Q: The target is the bifunctional ornithine acetyltransferase/N-acetylglutamate synthase of a Chloroflexota bacterium, possibly one domain of it: MITVRVGGAASHSEASLAARSVASSSLVKTAIHGGDPNWGRIVCALGYSGAEMAIDRLHLSIGGMVVFERGGGVEVDLGAVRHAFEQPEIEIVATLGIGDGIAEAWGCDLSEEYVRINADYTT

The starting binder is a nanobody, numbered sequentially: QVQLVESGGGSVQAGGSLRLSCAASGYTSSIGFVGWFRQAPGKEREGVAALFMIGGRAYYADSVKGRFTVSLDNAKNTVYLQMNSLKPEDTALYYCAAYADDGSYTSPSSGKLYWGQGTQVTVSA

Folding the sequences together gives this model.
């Protein structure tokens, strides 16, 4: 199971666009199935979503480890990131750097199940 | 599989303009985005701009927004960075980088970009 949390969006609606784009991306799901911590596929899904983002403030984590910040990939221990991918739940957190909009979405391996929007999950 | 070559760097007075080029070759249809990065002496590398191939969306760092413009010439497989109103703070080694992914499990490891060699930009006060 993949949980996608987006914060720092211009609005909750834009956070939802970003979260749904990442959670529904077949390329992201395929990477996670293969144990590949492919932050590039996540960045592409964000860029295609239509949500505003500040490239110098974009921040991504997968399984609690930062993989992208300040407009570039961060070198991480790929073995440690891949170990996190073996867990039953994998969390992707993206911060867009624009405002305070937030949303959450879910994706399942091998199929599109459904995406749920949680506009106020941090209260 | 993707090769990038930067050009267009040089020295300019404050307030001047330069246009950097990033020529791509190889399997360019797999490129998802091209980013411009810079590294000033003694500082960490920072992202400046990005252009996404699908949709053509461009994103910028706050420090360059309104002054820099990224664009694509499809006929030449070349991404440009137009830098206007240059400031001494823009002095850095500028790199382009591409993320390319053909959708297979045999693609390069996550977190990797195909990097150019870099081109120097120097802005005098």
């Amino acid at each position: 199971m993949i949980t996608v949390r987006v914060g720092g969006a211009a609005s909750h609606s834009e956070a939802s666009l970003a979260a749904r784009s990442v959670a529904s991306s077949s390329l992201v799901k395929t990477a996670i199935h293969g144990g590949d911590p492919n932050w590039g596929r996540i960045v592409c899904a964000l860029g295609y979503s239509g949500a505003e983002m500040a490239i110098d403030r974009l921040h991504l984590s997968i399984g609690g480890m930062v993989v992208f910040e300040r407009g570039g990939g961060v070198e991480v221990d790929l073995g440690a990131v891949r170990h996190a991918f073996e867990q039953p739940e994998i969390e992707i957190v993206a911060t867009l750097g624009i405002g305070d909009g937030i949303a959450e979405a879910w994706g399942c391996d091998l199929s599109e199940e459904y995406v749920r929007i949680n506009a106020d999950y941090t209260t | 599989q993707v090769q990038l070559v930067e050009s267009g760097g040089g020295s300019v007075q404050a307030g001047g303009s330069l246009r950097l080029s990033c020529a791509a070759s190889g399997y360019t249809s797999s490129i998802g985005f091209v980013g411009w990065f810079r590294q000033a002496p003694g500082k960490e590398r920072e992202g400046v701009a990005a252009l996404f191939m699908i949709g053509g969306r461009a994103y910028y760092a706050d420090s360059v927004k309104g002054r820099f413009t990224v664009s694509l010439d499809n006929a030449k497989n070349t991404v440009y960075l137009q830098m206007n109103s240059l400031k001494p703070e823009d002095t850095a080694l500028y790199y382009c980088a591409a993320y390319a992914d053909d959708g297979s499990y045999t693609s390069p490891s996550s977190g990797k970009l195909y990097w150019g060699q870099g081109t120097q930009v120097t802005v005098s006060a």

A: All structures and outcomes here are computational predictions, not measurements.

Q: True or false: G32N/Y99F changes predicted binding very little.

A: True, so the starting design remains the template, the best so far. In the binder's CDR1, Asn32 adds a hydrogen bond to target Tyr48, which glycine only grazes. In CDR3, Phe99 lacks the tyrosine hydroxyl and loses the hydrogen bond to target Asn38. Gain and loss may cancel.

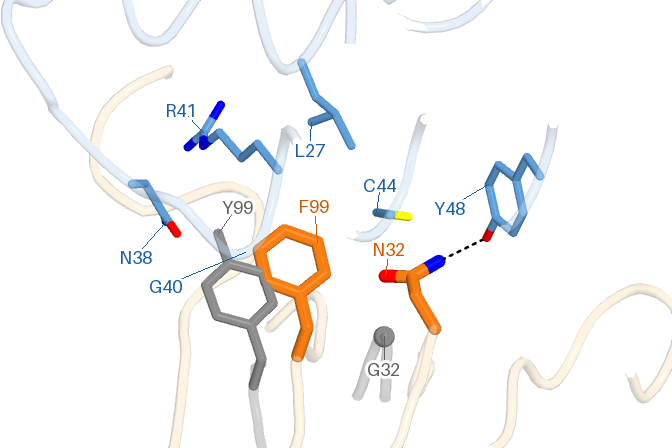
G32N/Y99F near target Asn38, Cys44 and Tyr48, with old side chains gray, new ones orange and target residues blue. These views use one predicted model apiece and draw its polar contacts as dashes; only those that persist from model to model count as bonds in the text.

Q: Does S110R/L113I reduce the binder's predicted hold?

A: No, it is about the same, and the template stays. In CDR3, Ile113 rests against target Trp39 as leucine does, a like-for-like hydrophobic exchange. Ser110 only brushes that tryptophan, and arginine finds no lasting partner.

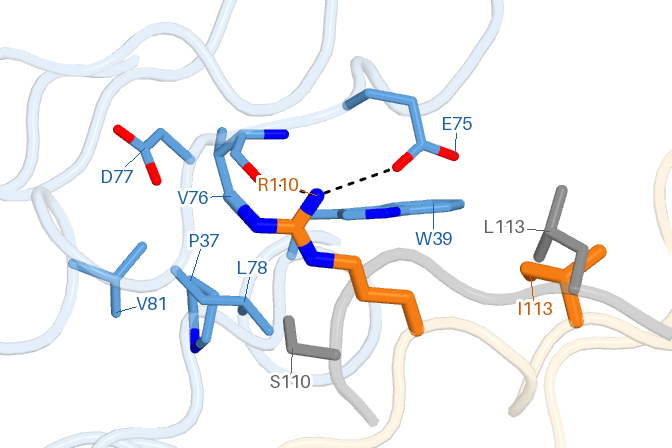
S110R/L113I with target Trp39 and Glu75 to Leu78.

Q: Is F33M/R57Q a predicted improvement over the template?

A: No, it's a step backward and is dropped. In the template, CDR1's Phe33 lies against target Val43 and Cys44, and CDR2's Arg57 against target Gly50. The variant cannot be placed reliably, and losing either the ring or the long charged side chain could be responsible.

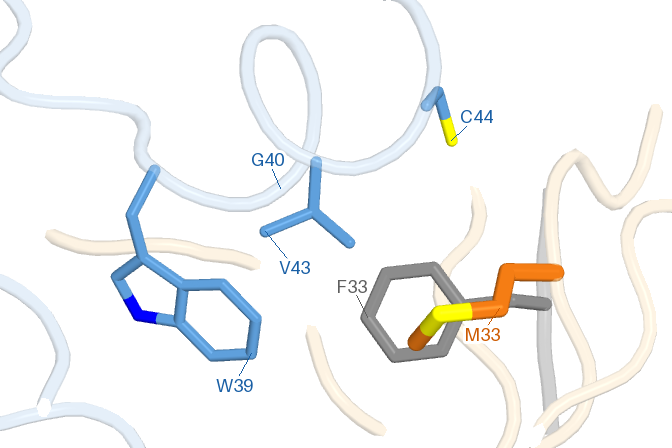
F33M with target Trp39, Gly40, Val43 and Cys44.

Q: What verdict would you give K112L?

A: Unfavourable; predicted binding goes down, so lysine stays. This CDR3 residue has no persistent contact with the target, yet leucine leaves the binder's placement uncertain. The contacts don't explain it.

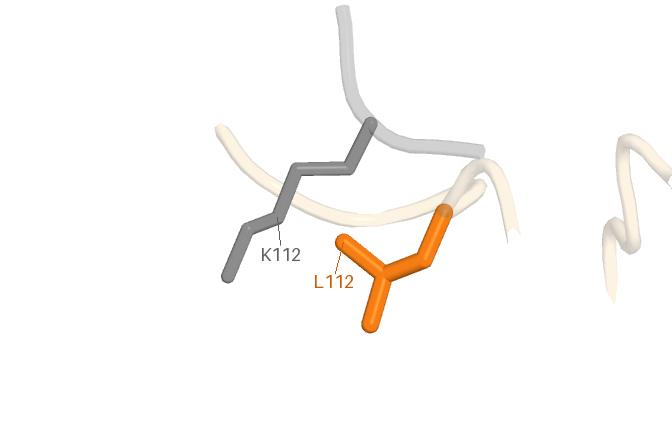
K112L laid onto the template's pose, with no target residue close enough to draw.

Q: How would you characterise the impact of F52A on the bound state?

A: It is greatly destabilised in the prediction, and the template stands. Phe52 in CDR2 covers target Val43, Cys44, Gly47, Tyr48 and Met53, a largely hydrophobic patch at the end of a helix. Alanine yields no reliable complex, probably because a methyl group cannot fill that space.

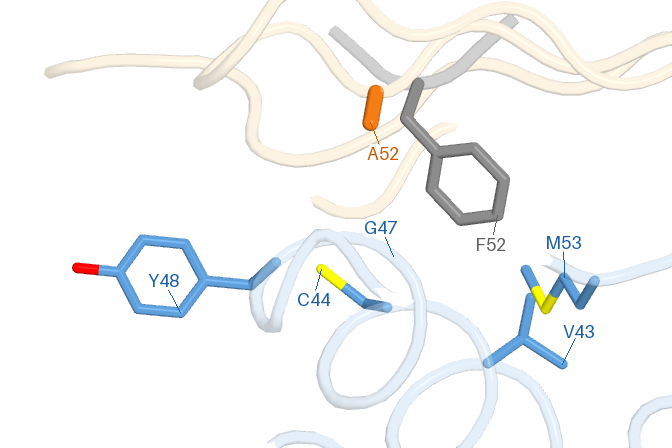
F52A with target Val43, Cys44, Gly47, Tyr48 and Met53.

Q: What's the verdict on G32D/G111F?

A: Unfavourable, with weaker predicted binding, so neither is kept. The binder's Asp32 reaches target Cys44 but lacks the bond to Tyr48 that asparagine makes. Phe111 in CDR3 merely skims target Asn38 and Arg41, where glycine has no stable contact. Binder Tyr99 gains a hydrogen bond to that arginine, but framework Glu44 loses its salt bridge to target Arg70. A charge beside a nonpolar surface may be costly, though the ring could also be to blame.

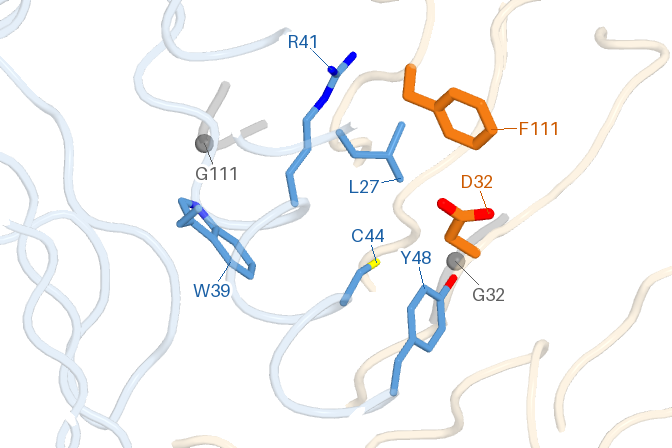
G32D/G111F with target Trp39, Arg41, Cys44 and Tyr48.

Q: True or false: Y105S changes predicted binding very little.

A: False; predicted binding deteriorates, and tyrosine is retained. Tyr105 in CDR3 leans on Thr30 and Gly34 of a target helix. With serine there is no dependable placement, which suggests that this surface needs a broad side chain to cover it.

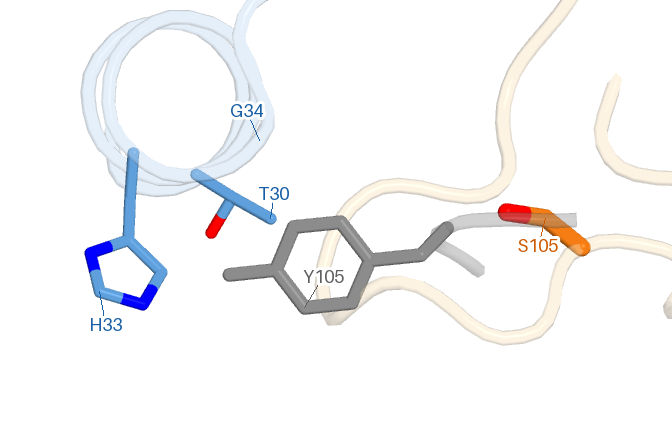
Y105S with target Thr30, His33 and Gly34.

Q: Does Y59F weaken the predicted hold?

A: No, the modelled hold becomes firmer, and this variant becomes the template. Tyr59 in CDR2 hydrogen-bonds to the backbone of target Ala51 and sits against Glu52 and Met53. Phenylalanine gives up the bond, keeps the packing and also meets target Gly47. Without its hydroxyl, the ring may settle more snugly.

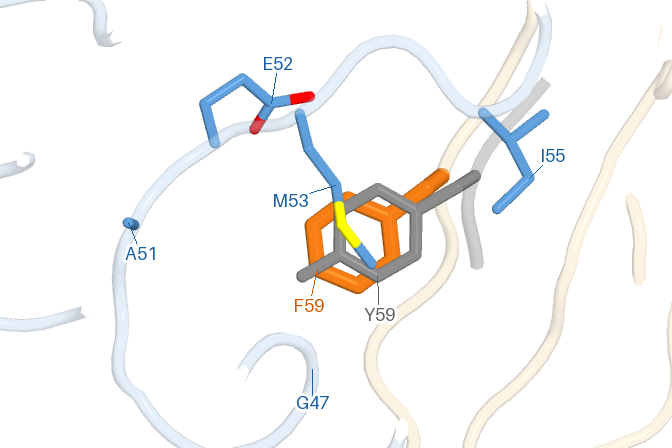
Y59F with target Gly47, Ala51, Glu52 and Met53.

Q: Is S107F/L113Q an improvement over that template?

A: Yes, a large predicted improvement, and both replacements are carried forward. In CDR3, Phe107 presses against target Asp36, which serine hardly reaches. Gln113 trades leucine's contact with target Trp39 for a hydrogen bond to the backbone of target Gly73. Framework Glu46 also gains a salt bridge to target Arg70. Added surface and polar pairing may both help, but their shares cannot be separated.

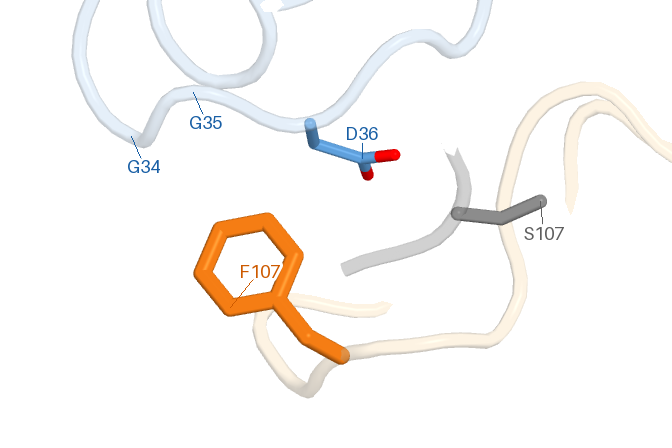
S107F with target Gly34, Gly35 and Asp36, the old binder laid onto the new pose.

Q: What verdict would you give F52Y/Q113L?

A: Very unfavourable; predicted binding falls sharply, and the template is unchanged. No trustworthy complex emerges. Tyrosine at binder position 52 may push a hydroxyl into the hydrophobic patch around target Val43 and Met53. However, restoring leucine at 113 also removes the side chain that bonds to target Gly73, so the cause is unresolved.

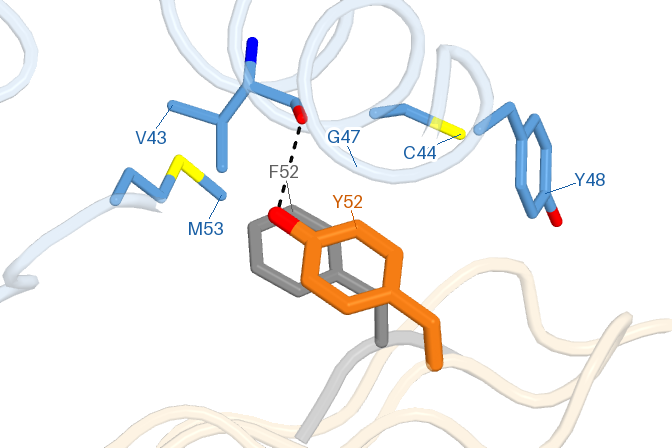
F52Y with target Val43, Cys44, Gly47, Tyr48 and Met53.

Q: How would you characterise the impact of D101S?

A: The modelled bound state is strongly destabilised, so aspartate stays. In this template, CDR3's Asp101 only lightly touches target Asn38 and Arg41, although it forms a salt bridge with that arginine in the starting design. Serine engages neither, and the binder shifts. Despite new contacts elsewhere, binder Tyr60 loses its backbone bond to target Ile55, and binder Tyr99 leaves target Trp39. The negative charge may help orient the loop.

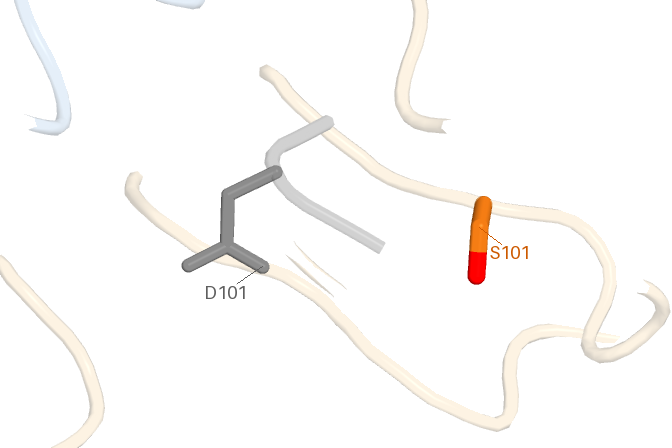
D101S, the old binder laid onto the new pose, with no target residue close enough to draw.

Q: What's the verdict on F52M/G103S?

A: Favourable: predicted binding improves, making this the new template. The binder's Met52 keeps phenylalanine's contacts with target Cys44, Gly47 and Tyr48 but lets go of Val43 and Met53. In CDR3, Gly103 only grazes target Arg41, whereas Ser103 nestles against target Leu27. Binder Tyr105 joins it there, and binder Ser109 gains a hydrogen bond to target Asn38, while Phe107 leaves target Asp36. Methionine seems large and nonpolar enough for its patch, but the gain could come from a better seated CDR3.

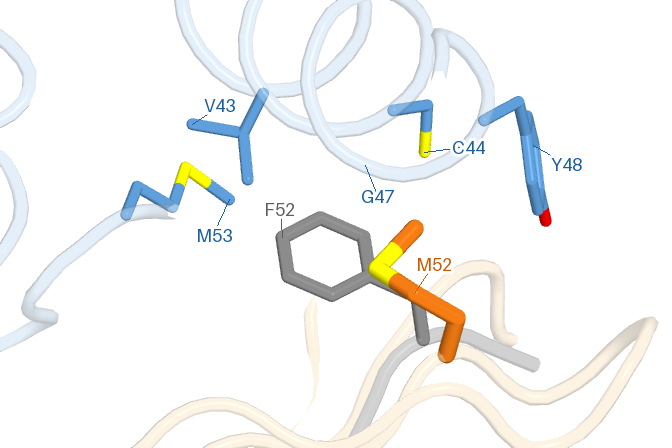
F52M with target Val43, Cys44, Gly47, Tyr48 and Met53.

Q: True or false: K112Q changes predicted binding very little.

A: False; predicted binding deteriorates badly, and the replacement is discarded. Neither side chain holds a contact with the target, yet the binder moves. Its Arg57, Asp101 and Ser104 lose hydrogen bonds to target Gly47, Asn38 and Arg41, respectively. Since leucine also fares poorly here, lysine may support the loop's shape or charge balance.

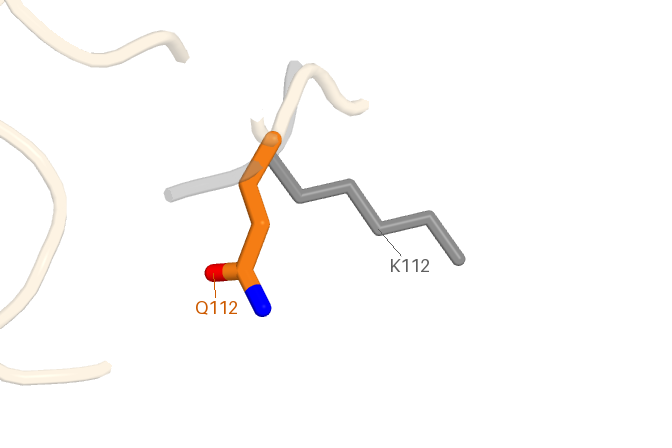
K112Q, the old binder laid onto the new pose, with no target residue close enough to draw.

Q: Does S30N reduce the predicted hold?

A: Yes, the modelled hold is much reduced, so serine remains. Neither residue at this CDR1 position engages the target consistently, but the same hydrogen bonds from binder Arg57, Asp101 and Ser104 disappear. The effect seems indirect, and the contacts don't reveal its route.

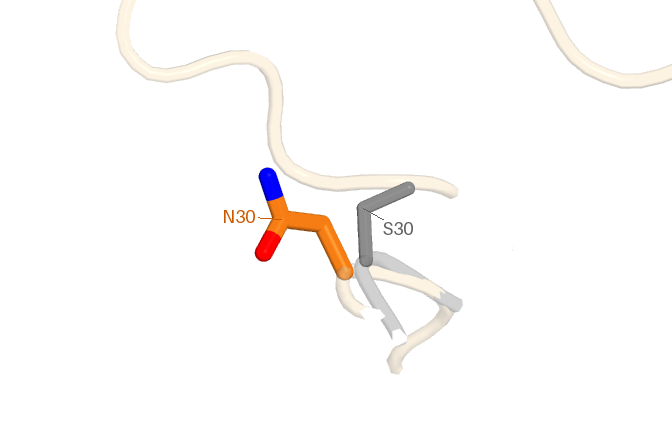
S30N, with no target residue close enough to draw.

Q: Is R57W/S104Y a predicted improvement?

A: No, it's a large step backward and is not kept. In the template, binder Arg57 hydrogen-bonds to the backbone of target Gly47 and Ala51 and forms a salt bridge with Glu52. CDR3's Ser104 bonds through its backbone to target Arg41. The variant has no convincing placement. Tryptophan cannot reproduce arginine's network, and tyrosine may crowd the loop, so either could be at fault.

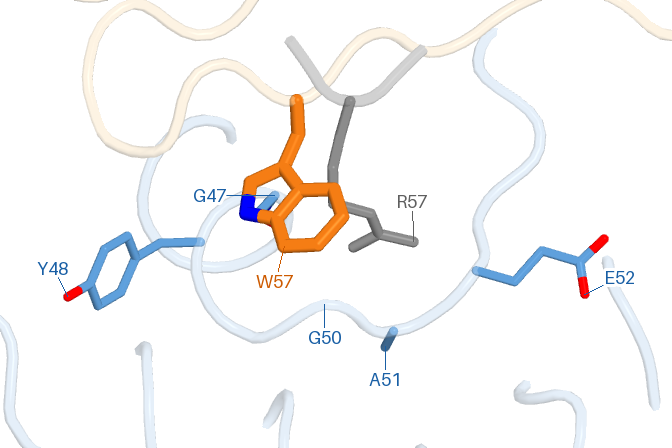
R57W with target Gly47, Tyr48, Gly50, Ala51 and Glu52.

Q: Which design is best overall?

A: The one carrying F52M/Y59F/G103S/S107F/L113Q, which has a confidently modelled interface and is predicted to bind far better than the starting design: QVQLVESGGGSVQAGGSLRLSCAASGYTSSIGFVGWFRQAPGKEREGVAALMMIGGRAFYADSVKGRFTVSLDNAKNTVYLQMNSLKPEDTALYYCAAYADDSSYTFPSSGKQYWGQGTQVTVSA

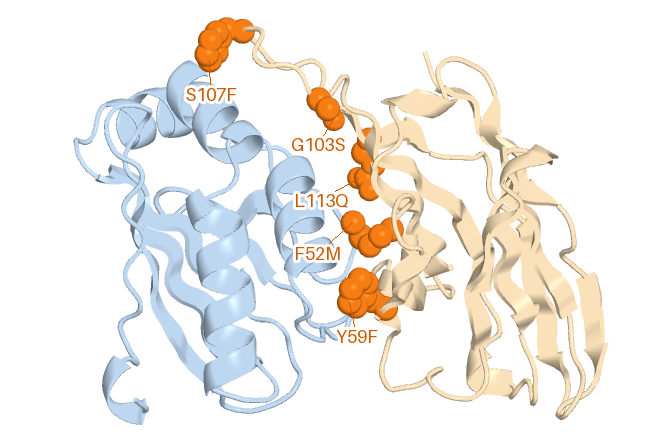
The final complex, with the target pale blue, the binder pale orange and side chains that differ from the start as orange spheres.

Q: What does this target want from a binder?

A: The predictions favour hydrophobic cover for the target helix from Trp39 to Tyr48. The binder supplies it with Phe33, a sizeable nonpolar residue at 52 (methionine or phenylalanine) and Phe59, which does better than tyrosine. On the target helix from Ser26 to Gly34, they favour the rings of binder Tyr105 and Phe107, with a small Ser103 beside target Leu27. Binder Gln113 ends up against target Trp39. Of these, only positions 52, 59 and 105 are changed on their own.

Around that core, the favoured design matches charges: binder Asp101 with target Arg41, binder Arg57 and Lys65 with target Glu52, binder Glu46 with target Arg70, and binder Asp62 with target Arg57. Binder Tyr99 and Ser109 hydrogen-bond to target Asn38, and the framework pairs backbone to backbone with target Ile55, Arg70 and Gly71.

The predictions argue against tiny side chains at binder positions 52 and 105, against serine in place of Asp101 and, less certainly, against replacing Arg57. They also favour keeping binder Ser30 and Lys112, which matter despite having no lasting contact with the target.